# Substitutions in a nanobody against a HAD-superfamily hydrolase

Our target was a putative hydrolase of the HAD superfamily from Actinomycetota, possibly a single domain of the protein. The site combined a largely hydrophobic helical patch with nearby strands and loops bearing acidic residues.

Target sequence: MIRALLFDADGVLQWPTAGAIEAFTRLGEDRPGFVKDLLAEEATTMTGQVELVEVLQTVIERYRLTVSVEELIQIWYRIELREPMLEVVAEARAAGLKTALATNQQPYRGRWMQQNLPYADYFDELCYSFELGVAKPDPAYFTQIVTRLGVAPEEAVMIDDLPENIEAARSAGLHGIVHTPADDAVTIRRALGQLDVPGF

Starting nanobody: DVQLVESGGGLVQPGGSLRLSCAASESVLIFYNMAWYRQGPGEQRELVAVISKYGSTYYADSVKGRFTISRDNAKNMVYLLMSNLRPEDTAVYYCNRGRAGPWGQGTQVTVSS

Folding the sequences together gives this model.
Amino acid sequence: MIRALLFDADGVLQWPTAGAIEAFTRLGEDRPGFVKDLLAEEATTMTGQVELVEVLQTVIERYRLTVSVEELIQIWYRIELREPMLEVVAEARAAGLKTALATNQQPYRGRWMQQNLPYADYFDELCYSFELGVAKPDPAYFTQIVTRLGVAPEEAVMIDDLPENIEAARSAGLHGIVHTPADDAVTIRRALGQLDVPGF
Amino acid sequence: DVQLVESGGGLVQPGGSLRLSCAASESVLIFYNMAWYRQGPGEQRELVAVISKYGSTYYADSVKGRFTISRDNAKNMVYLLMSNLRPEDTAVYYCNRGRAGPWGQGTQVTVSS
């Protein structure tokens, strides 16, 4: 019996605003490879062991940006919530399921989300990778979350838009749903019902 | 707004191949997970394949092993290489940048002997 749902943030419950995408694109004009390197360098910081400010300073110097590290970091705070998907989380809790936010975040964005977004009202556990010291797609990330929730791996479903994260969750014994941003809340409710999740 | 235009569909015999293309209006695809969907006559739109912004892929069971999604961010293109096509693959195919609607016109694939 399914007793817990784990939700990714980006691509499932939130996404960057159009303004955030435009800001990164503008910084990358006439700087081939900038966006790719920026995203790759940010990705190295998701376990909290590599300092974001240091890697970003290197990228700023390499590509001769005129913005400060602080200004660059602020772009990642431009987040749009997907309210219909948050309603799915609330429905799961009302049905007696345990719920966790399961997200890869570097410390600056993660702390900003904790302070400014309403996830504490929706989830029993907020599992930011920078705080756990382990990140998706490492199967240990999922094992740690189900332990915190007090459920067996096979009693949990991971919902994520990245296929590699779902593969990793399954390797840890969880069920998985690949939920792309193009899917709506009706689609996710149907997928949960097909797994016999209570309340769906 | 990023506009996506699908092309490359056509009439093909069973066992044949087609390569669908999805062109983006702006150089922003690197920020998006991209997907192909399809809709057969009288059917709901269904997910066919996903390619993440990091290059990992997912395929619906019905097409696994026969279809290959790929992306070329420098050319603002996403592709779906369809091999060993079957009559049940007949549908309008749509690409999407990971937001619910609006959907484009799509490209028709018809598999018929």
């Amino acid at each position: 019996m399914i007793r817990a749902l784990l939700f990714d943030a980006d691509g499932v419950l939130q996404w960057p605003t159009a303004g955030a995408i435009e800001a990164f694109t503008r910084l990358g004009e006439d700087r081939p490879g900038f966006v790719k390197d920026l995203l790759a360098e940010e990705a190295t910081t998701m376990t909290g062991q590599v300092e974001l400010v240091e890697v970003l300073q290197t990228v700023i110097e390499r590509y001769r940006l005129t913005v400060s590290v602080e200004e660059l970091i602020q772009i990642w705070y431009r987040i749009e919530l997907r309210e219909p998907m948050l309603e799915v989380v609330a429905e799961a809790r009302a049905a007696g399921l345990k719920t966790a936010l399961a997200t890869n975040q570097q410390p600056y964005r993660g702390r900003w989300m904790q302070q400014n977004l309403p996830y504490a009202d929706y989830f029993d556990e907020l599992c930011y990778s920078f705080e756990l010291g382990v990140a998706k797609p490492d199967p240990a990330y999922f094992t740690q979350i189900v332990t915190r929730l007090g459920v067996a791996p096979e009693e949990a479903v991971m919902i994520d838009d990245l296929p590699e994260n779902i593969e990793a969750a399954r390797s840890a014994g969880l069920h998985g749903i690949v939920h792309t941003p193009a899917d709506d809340a009706v689609t996710i409710r149907r997928a949960l019902g097909q797994l016999d999740v209570p309340g769906f | 707004d990023v506009q996506l235009v699908e092309s490359g569909g056509g009439l093909v015999q069973p066992g044949g191949s087609l390569r669908l293309s999805c062109a983006a209006s702006e150089s922003v695809l690197i920020f998006y997970n991209m997907a192909w969907y399809r809709q057969g006559p009288g059917e709901q739109r269904e997910l066919v394949a996903v390619i993440s912004k990091y290059g990992s892929t997912y395929y619906a069971d019905s097409v696994k092993g026969r279809f290959t999604i790929s992306r070329d961010n420098a050319k603002n293109m996403v592709y779906l290489l369809m091999s060993n096509l079957r009559p049940e693959d007949t549908a309008v195919y749509y690409c999407n940048r990971g937001r619910a609607g609006p959907w484009g016109q799509g490209t028709q694939v018809t598999v018929s002997s």

Numbering runs sequentially along each chain, without an antibody scheme. Nothing here was measured: the structures were computed, and each change in binding reflects how a model judged that variant's interface.

At the start, the binder's CDR1 residues V28, I30 and F31 covered the target's helical patch, around I21, F24 and V35. Binder N33 and S56 hydrogen-bonded to target D161 and E164, while framework Y37, L47 and W103 met the target loop from T180 to D183.

Each variant was built on the best design so far, which we'll call the template. Substituted residues always belong to the binder, and the partners they touch belong to the target.

## S52Y

We began in CDR2, where S52 just grazed L162. Tyrosine there was predicted to weaken binding, and the model could no longer place the nanobody confidently. A large ring probably lacked room beside this target loop.

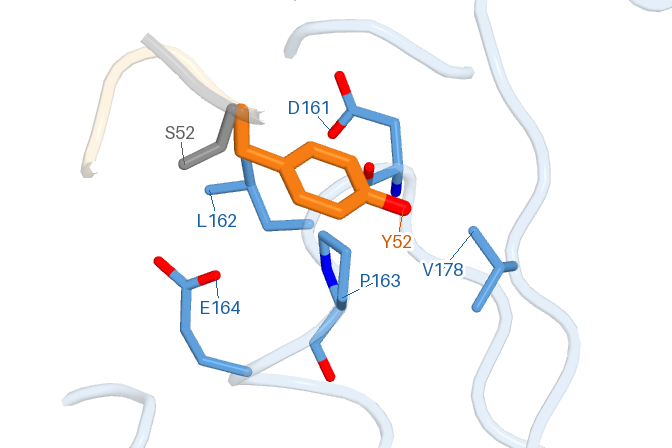
S52Y laid onto the template's pose near target L162, P163 and E164, with the old side chain gray, the new one orange and target residues blue. These views use one predicted model apiece and draw its polar contacts as dashes; the discussion ignores those that don't recur across predictions.

## F31I, S52T and Y58N

F31 rested on I21, F24 and V35, S52 brushed L162, and Y58 lay against P163 and V178. Replacing all three was expected to reduce affinity. No reliable pose emerged. Losing aromatic packing is a plausible cause, but the substitutions cannot be judged separately.

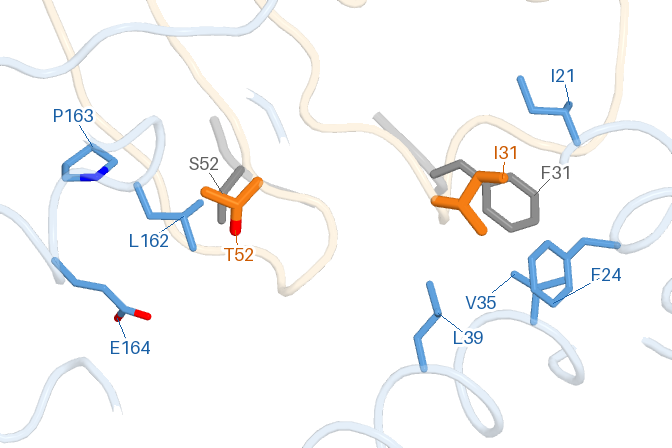
F31I and S52T, with target I21, F24, V35 and L162.

## N33Y, N96W and G98W

N33 hydrogen-bonded to D161. In CDR3, N96 lightly touched A182, and G98 skimmed W15, P181 and A182. With aromatics at all three positions, the variant was expected to be a weaker binder. Its placement was uncertain, perhaps because the rings crowded the interface and displaced a polar bond.

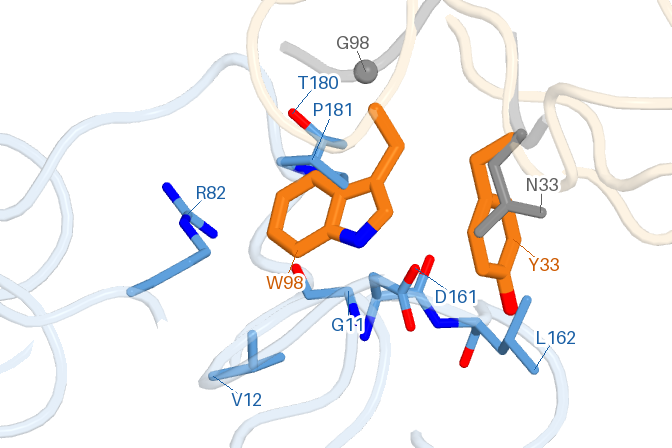
N33Y and G98W laid onto the template's pose near target D161, L162 and P181.

## Y32P, G98M and A100Y

These residues made only glancing contacts: Y32 with I21, G98 with W15, P181 and A182, and A100 with P181 and A182. The substitutions were predicted to weaken binding, leaving no dependable pose. Proline may have distorted CDR1, or the added bulk may have crowded CDR3.

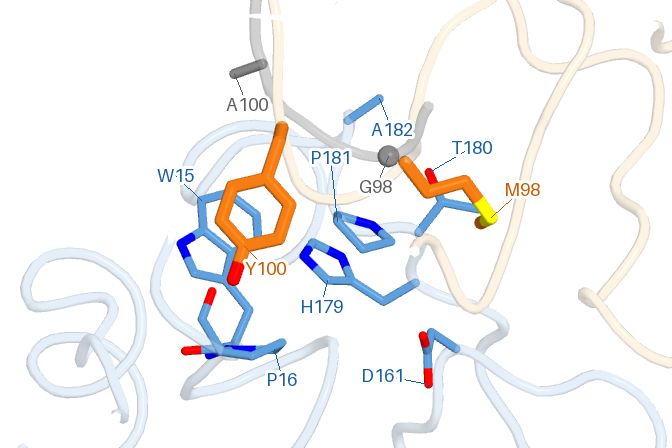
A100Y and G98M laid onto the template's pose near target W15, P181 and A182.

## V50Q

V50, in CDR2, scarcely reached T180. Glutamine was predicted to strengthen binding, and this variant became the template. Q50 hydrogen-bonded to the backbone of D161, although binder R99 lost its salt bridge to E80. The longer, polar side chain presumably helped by reaching a partner to which valine's side chain could not bond.

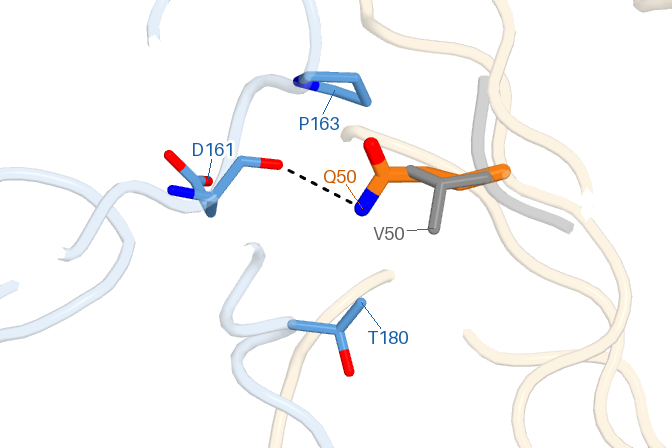
V50Q, with target D161, P163 and T180.

## S27G, F31A and G98Q

S27 brushed T25, F31 sat on the helical patch, and G98 skimmed W15, P181 and A182. This combination was expected to reduce affinity sharply. The model found no convincing pose. Alanine would leave much of the hydrophobic patch uncovered, though the other substitutions may have contributed.

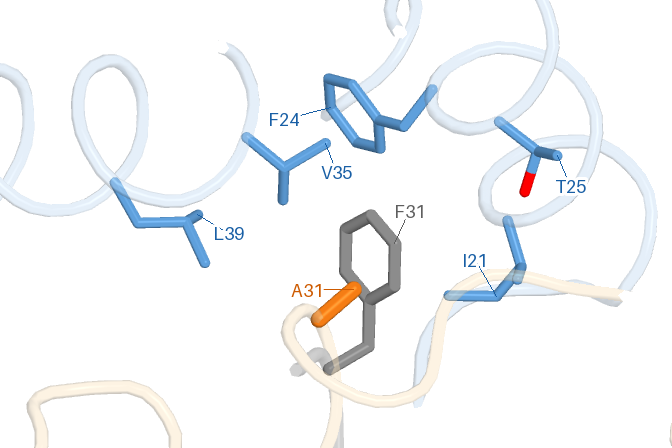
F31A, with target I21, F24, V35 and L39.

## Y32F, Y58F and G98H

Y32 grazed I21, Y58 packed against P163, and G98 still lay lightly against W15, P181 and A182. We obtained what was expected to be a much weaker binder, with no trustworthy placement. Each tyrosine lost only a hydroxyl, so the new ring at 98 was a reasonable suspect, but an unproven one.

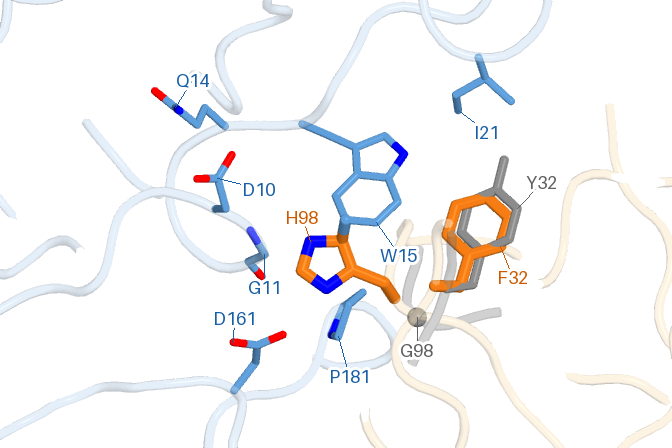
G98H and Y32F, with target W15, I21, D161 and P181.

## Y54R, A100D and G101A

Neither Y54 nor G101 had a steady partner, while A100 formed a backbone-to-backbone hydrogen bond with P181. Together, the substitutions were predicted to strengthen binding greatly, and all three entered the template.

R54 only brushed L162 and E164, and D100 and A101 made no steady contact. The gains appeared elsewhere: binder I30 packed on L39, A35 packed on P181, and Y37 hydrogen-bonded to the backbone of A182. Arginine may have suited the acidic surroundings, or the nanobody may have seated differently. The substituted residues' own contacts did not explain the result.

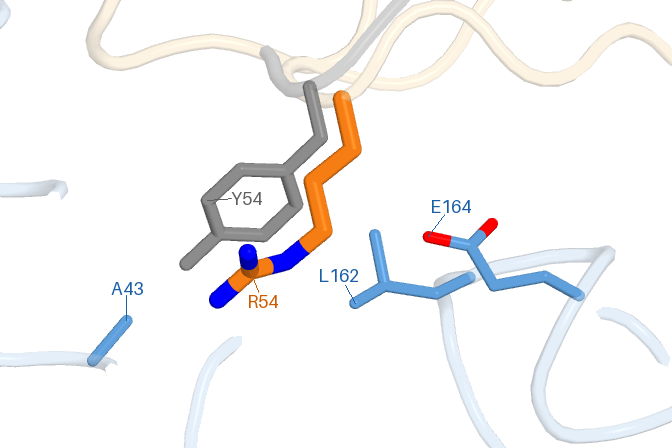
Y54R, with target A43, L162 and E164.

## G98I

Now position 98 was changed alone. Its glycine barely met P181 and A182, yet isoleucine was expected to reduce affinity severely, and the pose became uncertain. The position probably offered little room, or needed a backbone shape that favors glycine. A light contact need not mean free space.

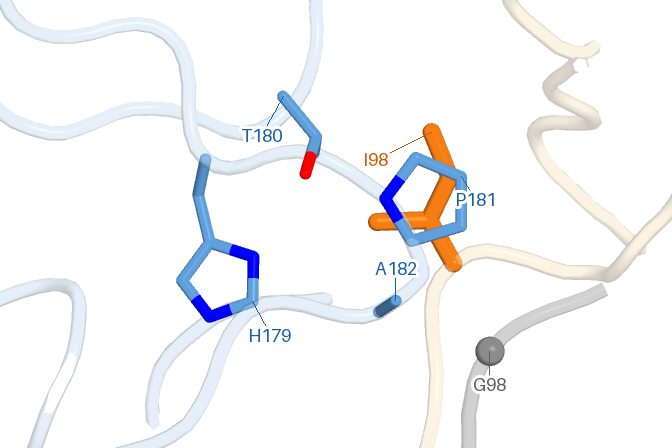
G98I laid onto the template's pose near target T180, P181 and A182.

## S52R, S56V and Y58H

S52 skimmed L162, P163 and E164, S56 hydrogen-bonded to E164, and Y58 covered P163 and V178. Binding was predicted to weaken greatly, with no credible pose. Valine could not replace serine's hydrogen bond, and arginine may have been too large for position 52.

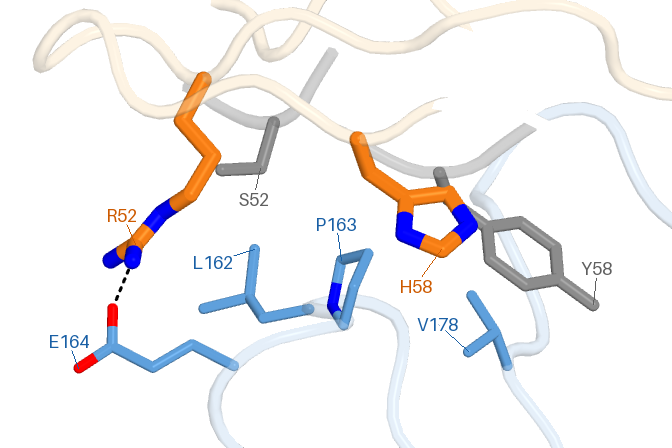
Y58H and S52R, with target L162, P163, E164 and V178.

## S56A, G98S and R99V

S56 bonded to E164, and G98 grazed P181 and A182. R99 packed on W15, hydrogen-bonded to the backbone of P16 and again formed a salt bridge with E80. This variant was expected to be a far weaker binder and could not be confidently placed. Losing the serine hydroxyl, the glycine or the long side chain at 99 could each have mattered.

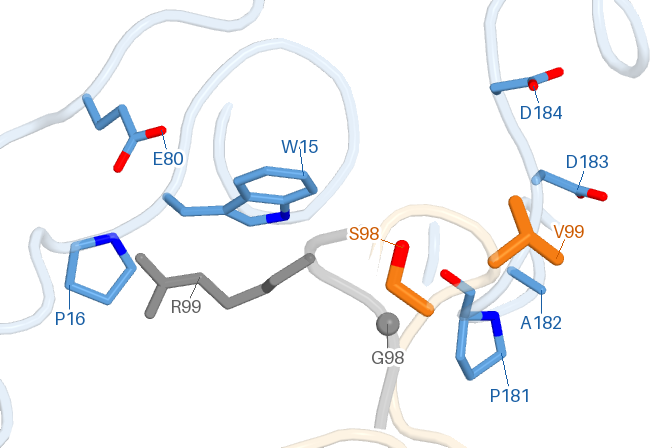
R99V and G98S laid onto the template's pose near target W15, P16, E80 and P181.

## Y32I, R54F and T57I

In this template Y32 packed on I21. R54 brushed L162 and E164, and T57 brushed P163. The substitutions were predicted to weaken binding substantially. F54 did pack on L162, but I32 and I57 had no steady partners, and binder Y58 lost V178. The new hydrophobic contact apparently could not offset the lost packing or charge.

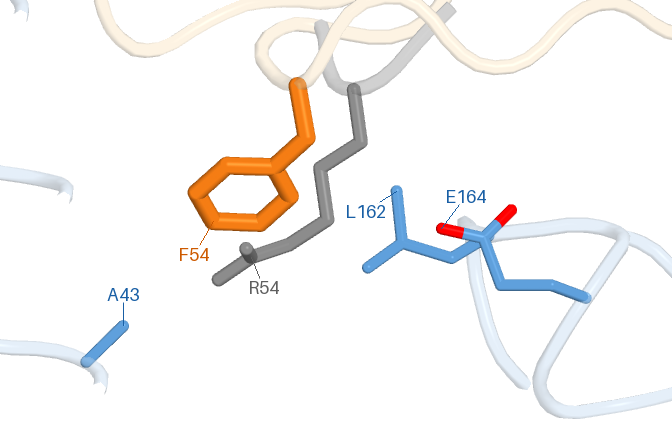
R54F, with target A43, L162 and E164.

## R54G, S56K and R99T

R54 lay near L162 and E164, S56 bonded to E164, and R99 engaged W15, P16 and E80. Affinity was expected to fall steeply.

K56 packed against E164 and formed a salt bridge with it, while G54 lost contact and T99 kept only W15. Binder N33 and Q50 gained packing on L162 and P163, respectively. However, the N33 bond to D161, the A35 packing on P181 and the Y37 bond to A182 disappeared. The new salt bridge seemingly came with a less favorable seating overall.

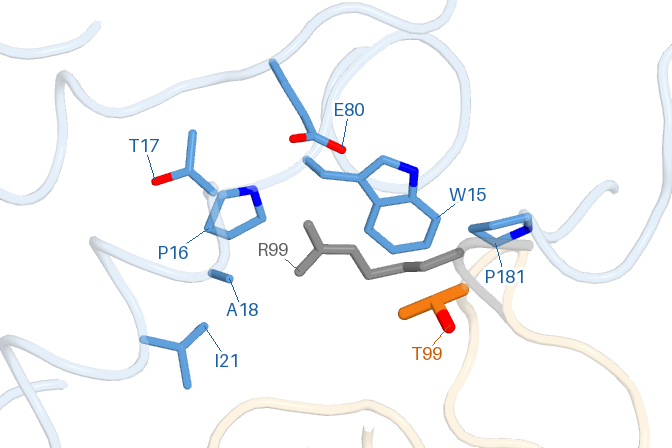
R99T, with target W15, P16 and E80.

## Y32K

Here only Y32, which packed on I21, was replaced. Lysine was predicted to weaken binding markedly, and no reliable pose remained. A flexible, charged chain was probably a poor substitute for tyrosine's broad ring against this hydrophobic residue.

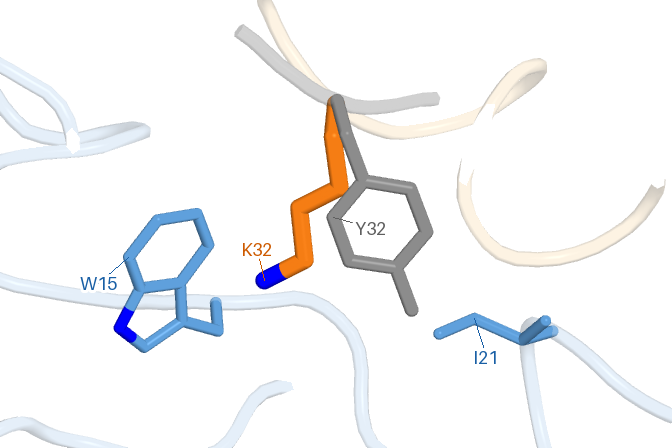
Y32K, with target W15 and I21.

## V28A, T57I and G98D

V28 packed on I21, T57 grazed P163, and G98 grazed P181 and A182. The result was expected to be a weaker binder. A28 only brushed I21 and T25, I57 had no steady partner, and binder I30 and Y58 lost L39 and V178, respectively. D98 packed on W15 but approached the like-charged D161. Repulsion and thinner packing may both have contributed.

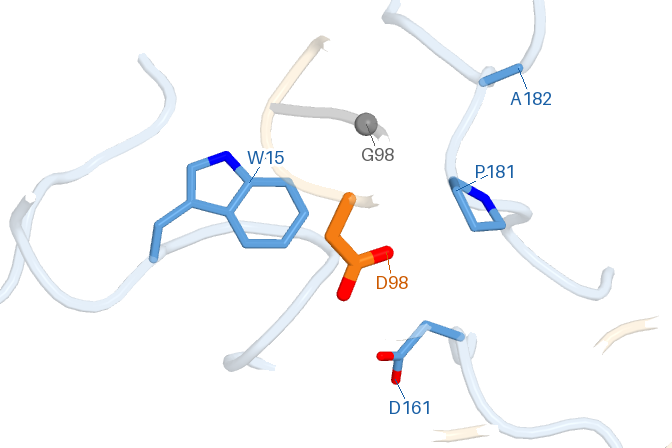
G98D, with target W15, D161, P181 and A182.

## Q50V, Y58T and R99E

Q50 bonded to the backbone of D161 and packed on T180 and P181. Y58 covered P163 and V178, and R99 engaged W15, P16 and E80. These substitutions were expected to enhance affinity, and all were kept.

The restored V50 packed on T180, T58 retained P163, and E99 retained W15. Because contacts were lost at all three positions, they did not explain the gain, and no single substitution can take credit. Evidently the Q50 hydrogen bond and R99 salt bridge were dispensable in this setting.

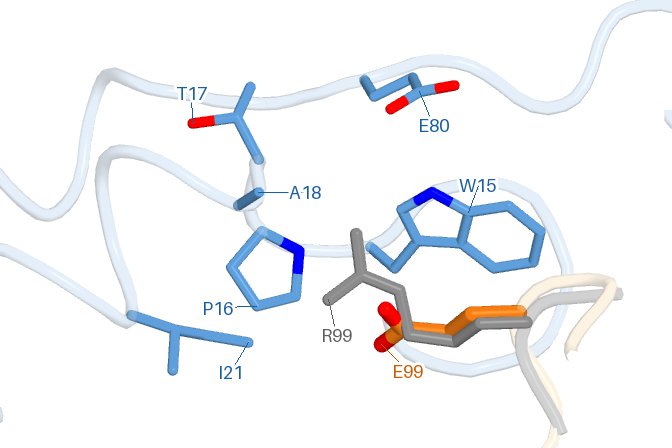
R99E, with target W15, P16 and E80.

## The resulting nanobody

That last variant was the best overall. It carried Y54R, Y58T, R99E, A100D and G101A, had a confidently modelled interface, and was expected to be a much stronger binder than the start.

Final sequence: DVQLVESGGGLVQPGGSLRLSCAASESVLIFYNMAWYRQGPGEQRELVAVISKRGSTTYADSVKGRFTISRDNAKNMVYLLMSNLRPEDTAVYYCNRGEDAPWGQGTQVTVSS

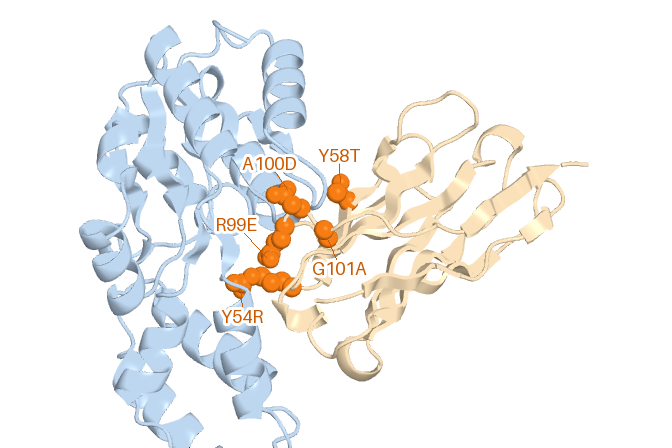
The whole final complex, with the target pale blue, the binder pale orange and side chains that differ from the start as orange spheres.

## What this target wanted

The predictions favored hydrophobic cover for the target's I21, F24, V35 and L39, supplied by binder V28, I30 and the aromatic F31 and Y32. They favored compact hydrogen-bond donors facing the acidic loop: binder N33 for target D161, and S56 for E164. Binder A35, Y37, L47, V50 and W103, never varied except at 50, held the target's T180 to A182 through packing and Y37's hydrogen bonds.

Binder positions 58 and 99 kept packing on target P163 and W15, with threonine and glutamate succeeding where other combinations failed. R54, D100 and A101 were favored as a group.

The clearest things to avoid, each tested alone, were tyrosine at 52, lysine at 32 and isoleucine at 98. Every variant that replaced S52, Y32 or G98 fared worse, so the predictions favored keeping those residues and judging any new contact by its effect on the whole interface.